Interviewer: Which surface does this antibody Fv cover on its target, an FHA domain-containing protein from Phycisphaerae?

Designer: A patch of strands and neighboring loops, plus part of the C-terminal tail. All structures and binding outcomes here are computed predictions, not measurements.

Interviewer: The target reads: MSYWLVMKTADAGERPFPISKERTVIGRGPRSDLRIAMPTVAQRHCELILRKDELQLTDLGSDEGTLRNGHRVEHAKLGHSDQLTVGPITFEVRVTRESPGALPELKTGRKASPDPTP

The starting Fv, numbered sequentially along each chain: VH: QVQLKQSGPGLVQPGGSLSITCTVSGFPLATSEIHWVRQSPGKGLEWLGVIIEYGILMYNTPFTSRLSINKDNSKSQVFFKMNSLQSNDTAIYYCARRERVGDTYFAYWGQGTLVTVSA VL: DIQMTQSPVILSVSPGERVSFSCRASQSISNKLHWYQQRTNGSPRLLIKYASELVSGIPSRFSGSGSGTDFTLSINSVESEDIADYYCQQFSLTVFTFGAGTKLELK

Structure prediction before any mutation:
Amino acid sequence: MSYWLVMKTADAGERPFPISKERTVIGRGPRSDLRIAMPTVAQRHCELILRKDELQLTDLGSDEGTLRNGHRVEHAKLGHSDQLTVGPITFEVRVTRESPGALPELKTGRKASPDPTP
Amino acid sequence: QVQLKQSGPGLVQPGGSLSITCTVSGFPLATSEIHWVRQSPGKGLEWLGVIIEYGILMYNTPFTSRLSINKDNSKSQVFFKMNSLQSNDTAIYYCARRERVGDTYFAYWGQGTLVTVSA
Amino acid sequence: DIQMTQSPVILSVSPGERVSFSCRASQSISNKLHWYQQRTNGSPRLLIKYASELVSGIPSRFSGSGSGTDFTLSINSVESEDIADYYCQQFSLTVFTFGAGTKLELK
């Protein structure tokens, strides 16, 4: 199984972030594996631990808290379609079954305007 | 119209740092992503990293320990910094933009900034 | 990572000749292969997106073909302004990878 955090973009697209490490730290600081450079995100905000059958979430002492499906948690399990909120960003957890690194189905964003010129 | 304009060239001593500002126009930086690519004689074109919405950062693995990208949405500026430079970091550095999220090509490029690391 | 191999390293041609550039991916990338031109002292310029789609404003003498692992950029009748380096590029799993380039020069 492969786990992904998917965020919606302002142009109506989706951006996936693979969860490929045994431990993934989310935070503002330089030691974070997923780095979110926003003031409302702690240096080390939360972490994801990838287990055989599950993704475990732990808050690492953030002031703003870590939300699972809109509720502040210290520890939680994350499954397909669960929402993880860190600061201003809500990710949707997506699980793909087949091969490692297989991308989930994603929405494409709106095209920038105007078209480029050489 | 979309434009990416970069600050001018730099000379850096070994072990020093480079800093480049990419000033953008023709699109809102806050909801966009800006990629960085360099071109060196030894390695050709290399993707370095990206800053996207909410200041989310993704760095190419070899550069994660010494690369720092920030932005100021109100000034439409992206700031690229790389530390601990060596002679093989001599390159032209570009900021670049895709047309939209999901595209796999770079439609818009800055003019490039030559950074020379003295021997 | 997916490796991109371009050949030849240098193409030497006379104006008006047809020329082809080769790009090979180490794994299938479907049609997600893009071609750039770079003139001396210039930035990369997108020519072809998604293997065969000519970018608006690019002369029709440029064309692209291929899918999977083998891709070709062609110039039907080379003009002096086409003297440049040419790069292919792909994107996979959050990493953008470029070929080493092919230099087009006049005989």

Do VH E33Q and VH R100V together preserve, improve or reduce binding?

Designer: They sharply reduce predicted binding. E33 forms a salt bridge with target R15, and R100 lies against target T108, R110 and K111. With both replaced, no reliable pose emerges, and either could be responsible.

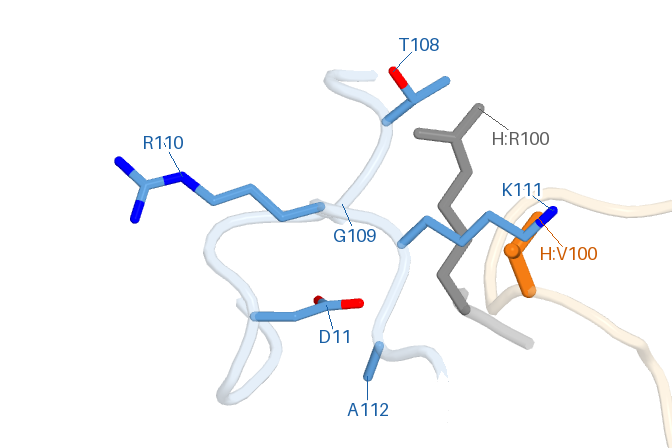
VH R100V near target T108, R110 and K111, with the old side chain gray, the new one orange and the target blue. Here and below, any dashes link polar atoms that lie close in one sampled model; the description keeps to bonds found in a majority of the models.

Interviewer: If we introduce VH G102T, should we expect improvement?

Designer: No, expect no meaningful change. Neither residue keeps steady contact from this CDR-H3 position, though the pose shifts and VH R100 leaves target K111.

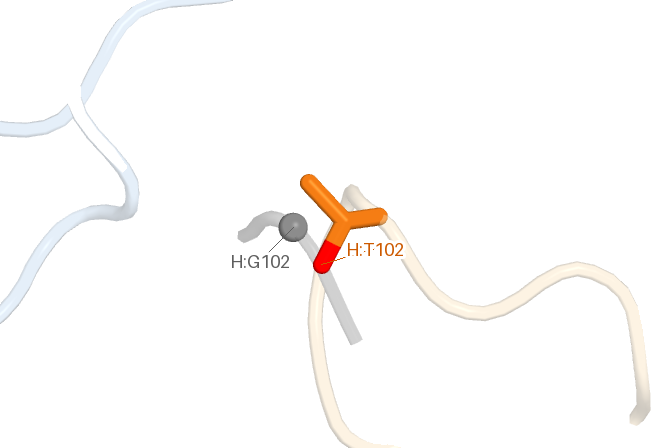
VH G102T, with no target residue near enough to draw.

Interviewer: Is VH I52P a gain-of-binding variant?

Designer: No, it loses heavily in the prediction, with no credible pose. I52 in CDR-H2 rests on target R15 and F17. Proline probably removes that packing and distorts the loop's backbone.

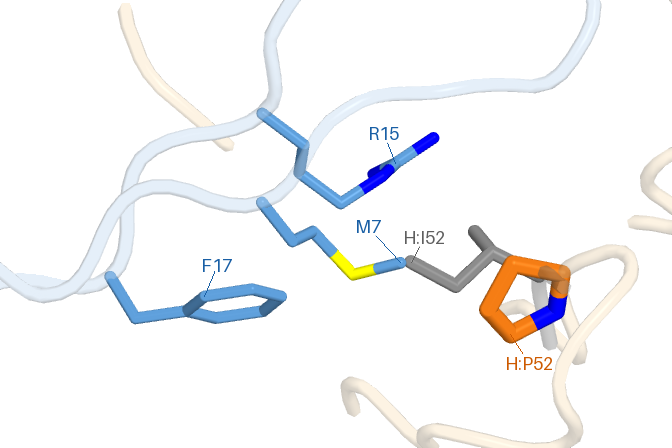
VH I52P beside target M7, R15 and F17.

Interviewer: Evaluate VH M58L with VL S92R: better, worse or equivalent?

Designer: A better predicted binder, and the new reference. Leucine keeps methionine's hydrophobic contact with target F17, while R92 grazes target G101, where serine had no steady partner. The pose shifts too, and these small contact changes don't explain the gain.

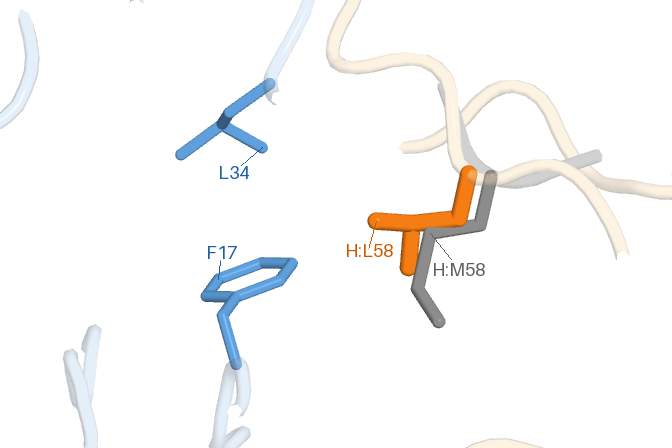
VH M58L beside target F17 and L34.

Interviewer: I need something at least as good as the reference. Does VH E53F clear that bar?

Designer: No, it is predicted to fall far short, without a dependable pose. E53 sits against target M7 and T9 and hydrogen-bonds to the backbone of A10. Phenylalanine's ring cannot make that bond and may be too bulky.

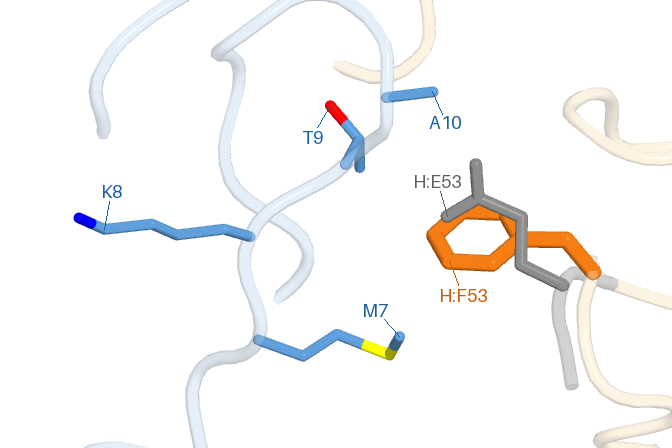
VH E53F beside target M7, T9 and A10.

Interviewer: What does VH Y54N do to binding?

Designer: Predicted binding drops steeply, and the pose becomes uncertain. The tyrosine covers target M7, P88 and I89, a nonpolar patch that small, polar asparagine probably cannot fill.

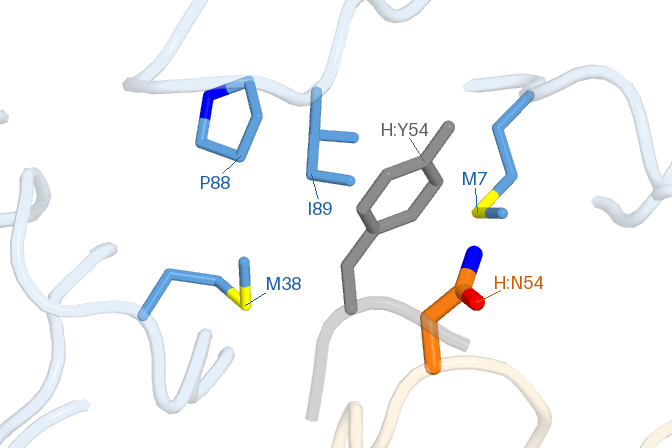
VH Y54N beside target M7, P88 and I89.

Interviewer: Should we expect improvement from VL K32Y with VL L93M?

Designer: No, expect a decline. Position 32 has no steady contact either way. L93 nestles against target W4, G101 and L103, whereas methionine meets P18 instead. As the pose shifts, VH Y54 gains target M38 but VH E53 loses its bond to A10. The losses may outweigh the gains, but neither replacement is isolated.

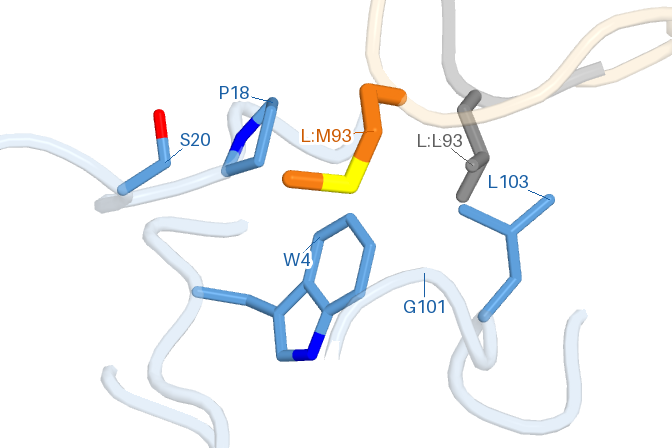
VL L93M among target W4, P18, G101 and L103.

Interviewer: Does VH E33Q alone gain binding?

Designer: No, the modelled loss is large, with no trustworthy pose. Glutamine is about glutamate's size but neutral, so the salt bridge from CDR-H1 to target R15 appears essential. This replacement could by itself account for the first variant's result.

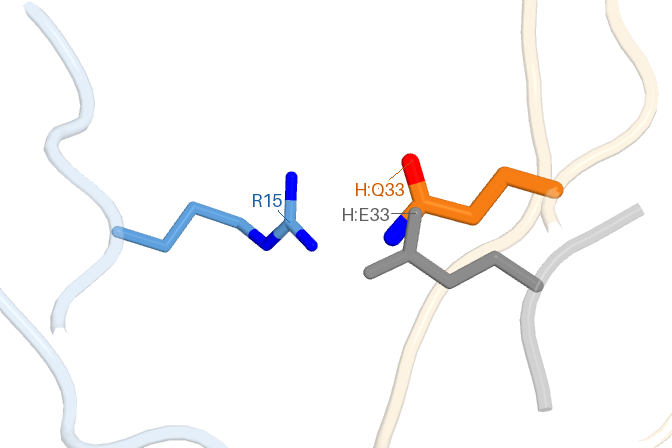
VH E33Q beside target R15.

Interviewer: Is VH E53Y better, worse or equivalent?

Designer: A far worse predicted binder, with no settled pose. Tyrosine can hydrogen-bond, yet fares like phenylalanine, suggesting that a ring fits poorly where glutamate reaches target T9 and A10.

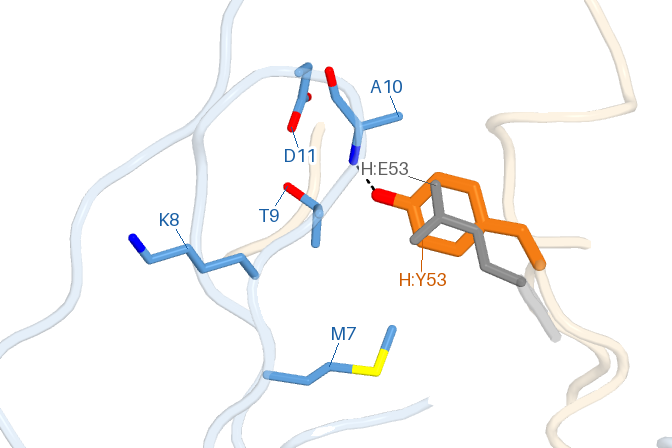
VH E53Y beside target M7, T9 and A10.

Interviewer: Does VH L57W with VL L93Y at least match the reference?

Designer: No, the prediction falls far short and gives no convincing pose. L57 leans on target R35, and their backbones hydrogen-bond. L93 contacts target W4, G101 and L103. Either larger ring might crowd its site.

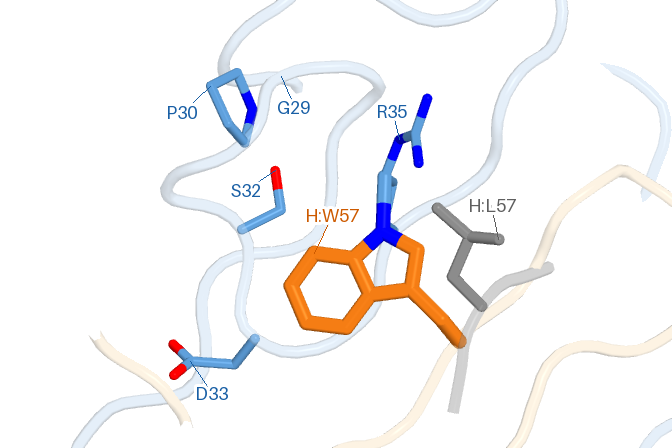
VH L57W near target P30, D33 and R35.

Interviewer: Is binding preserved, improved or reduced by VH E53Y with VH Y54F?

Designer: Greatly reduced in the model, with no reliable pose. Phenylalanine retains a ring for target M7, P88 and I89, but E53Y already does this much damage alone, so Y54F cannot be judged.

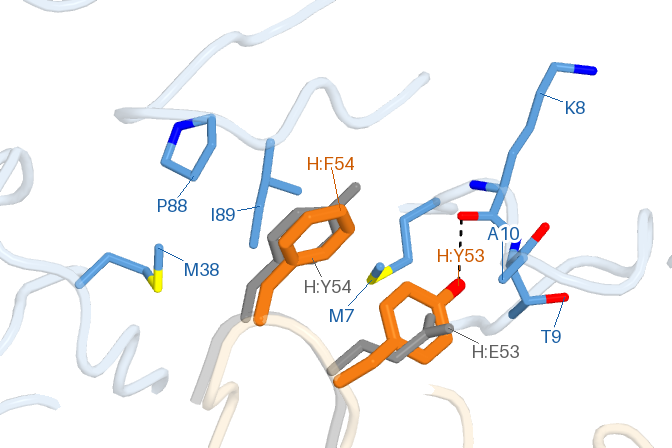
VH E53Y and Y54F near target M7, A10, P88 and I89.

Interviewer: Would VH G55N improve the binder?

Designer: Yes, improvement is expected, and it becomes the reference. Asparagine keeps glycine's backbone hydrogen bond with target A37, adds another to that residue's backbone, and packs against A37 and M38. Its short amide side chain seems well suited to this exposed backbone. VL T94 also gains contact with target P18.

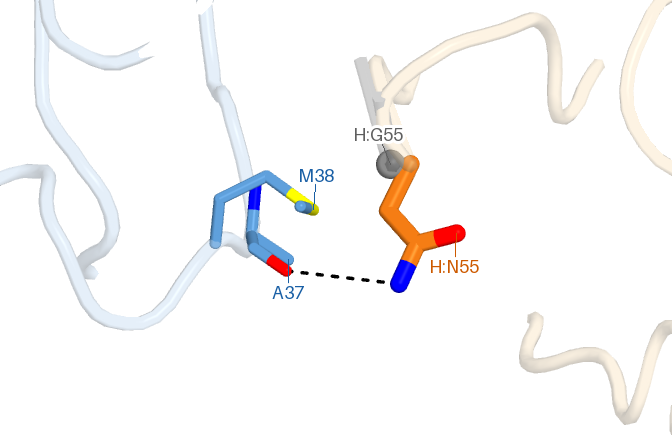
VH G55N beside target A37 and M38.

Interviewer: Should VL T94D count as a gain-of-binding variant?

Designer: Yes, it gains predicted binding and is carried forward. Aspartate in CDR-L3 keeps threonine's contact with target P18 and adds a salt bridge to R15, while VL L93 also reaches P18. A second acid plausibly helps because R15 lies near the positive VH R98.

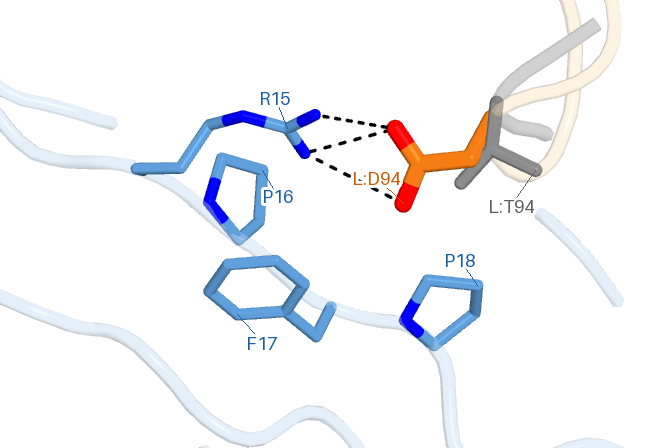
VL T94D beside target R15, F17 and P18.

Interviewer: Evaluate VH E99D with VL K32Y.

Designer: A better binder by prediction, so both enter the reference. The shorter D99 gives up the salt bridge to target K111 and the backbone bond to A112, merely brushing A112 and S113. Where K32 only skimmed target L103, Y32 packs against A102 and L103 and hydrogen-bonds to the L103 backbone.

Elsewhere, VL F91 gains target L103 and VH E53 gains T9, while VH L58 leaves F17, VH V101 leaves T9, and VL R92 loses a bond to P100. The tyrosine's grip may explain the improvement, but K32Y also appeared in a weaker pair, so neither replacement gets sole credit.

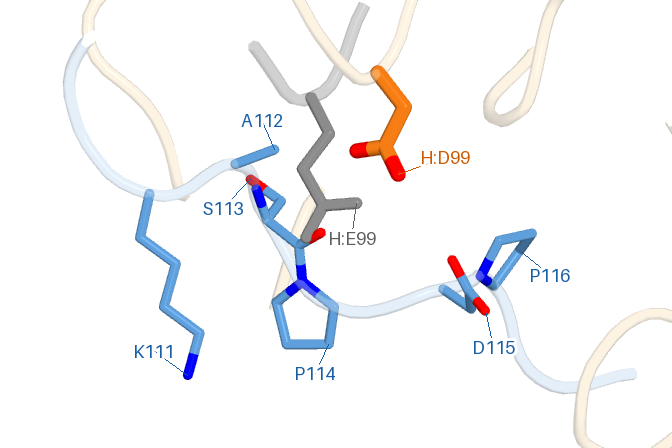
VH E99D near target K111, A112 and S113.

Interviewer: Does VH G102Y meet the reference's standard?

Designer: Yes, it roughly matches it in the prediction, so the reference stays. Glycine just grazes target L103. Tyrosine contacts L106 and T108 and hydrogen-bonds to the L106 backbone, and VH V101 gains L106. Why these extra contacts bring no clear benefit is unexplained.

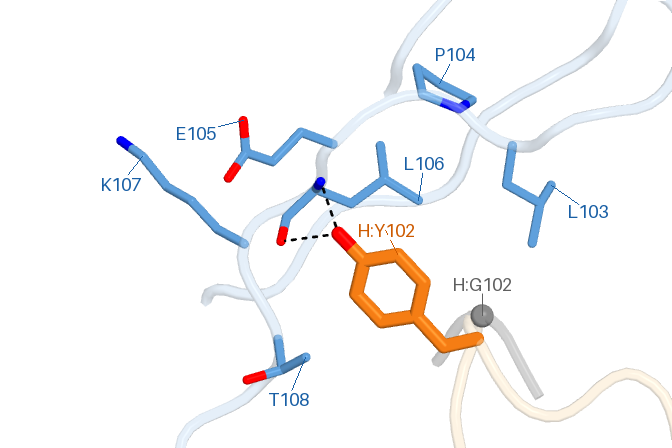
VH G102Y near target L103, L106 and T108.

Interviewer: Which design is best overall?

Designer: The one carrying VH G55N, M58L and E99D with VL K32Y, S92R and T94D. It has a confidently modelled interface and is predicted to bind far better than the start.

Its sequence: VH: QVQLKQSGPGLVQPGGSLSITCTVSGFPLATSEIHWVRQSPGKGLEWLGVIIEYNILLYNTPFTSRLSINKDNSKSQVFFKMNSLQSNDTAIYYCARRDRVGDTYFAYWGQGTLVTVSA VL: DIQMTQSPVILSVSPGERVSFSCRASQSISNYLHWYQQRTNGSPRLLIKYASELVSGIPSRFSGSGSGTDFTLSINSVESEDIADYYCQQFRLDVFTFGAGTKLELK

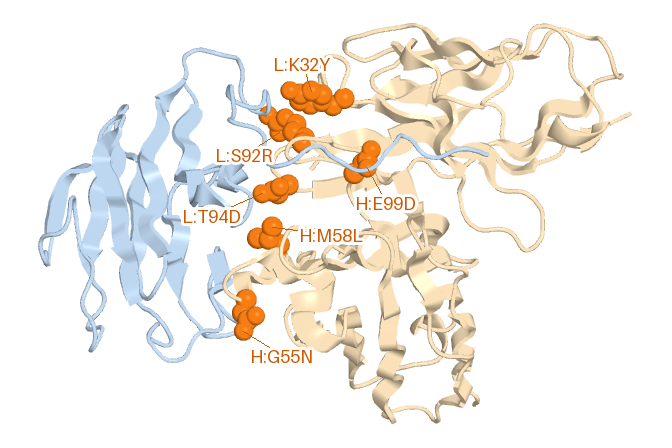
The final complex, with the target pale blue, the binder pale orange and the replaced side chains as orange spheres.

Interviewer: What does this target want from a binder?

Designer: The predictions favor acids at VH 33 and VL 94, both facing target R15. In CDR-H2, they favor hydrophobic I52, Y54 and I56 over the patch formed by target M7, F17 and I89, with E53, N55 and L57 hydrogen-bonding to the target backbone at A10, A37 and R35. More tentatively, they favor VL Y32 and L93 against the tail around target G101 to L103.

They argue against neutralizing VH E33, or placing proline at VH 52, aromatics at VH 53 or asparagine at VH 54. Large rings at VH 57 and VL 93 are disfavored at least in combination.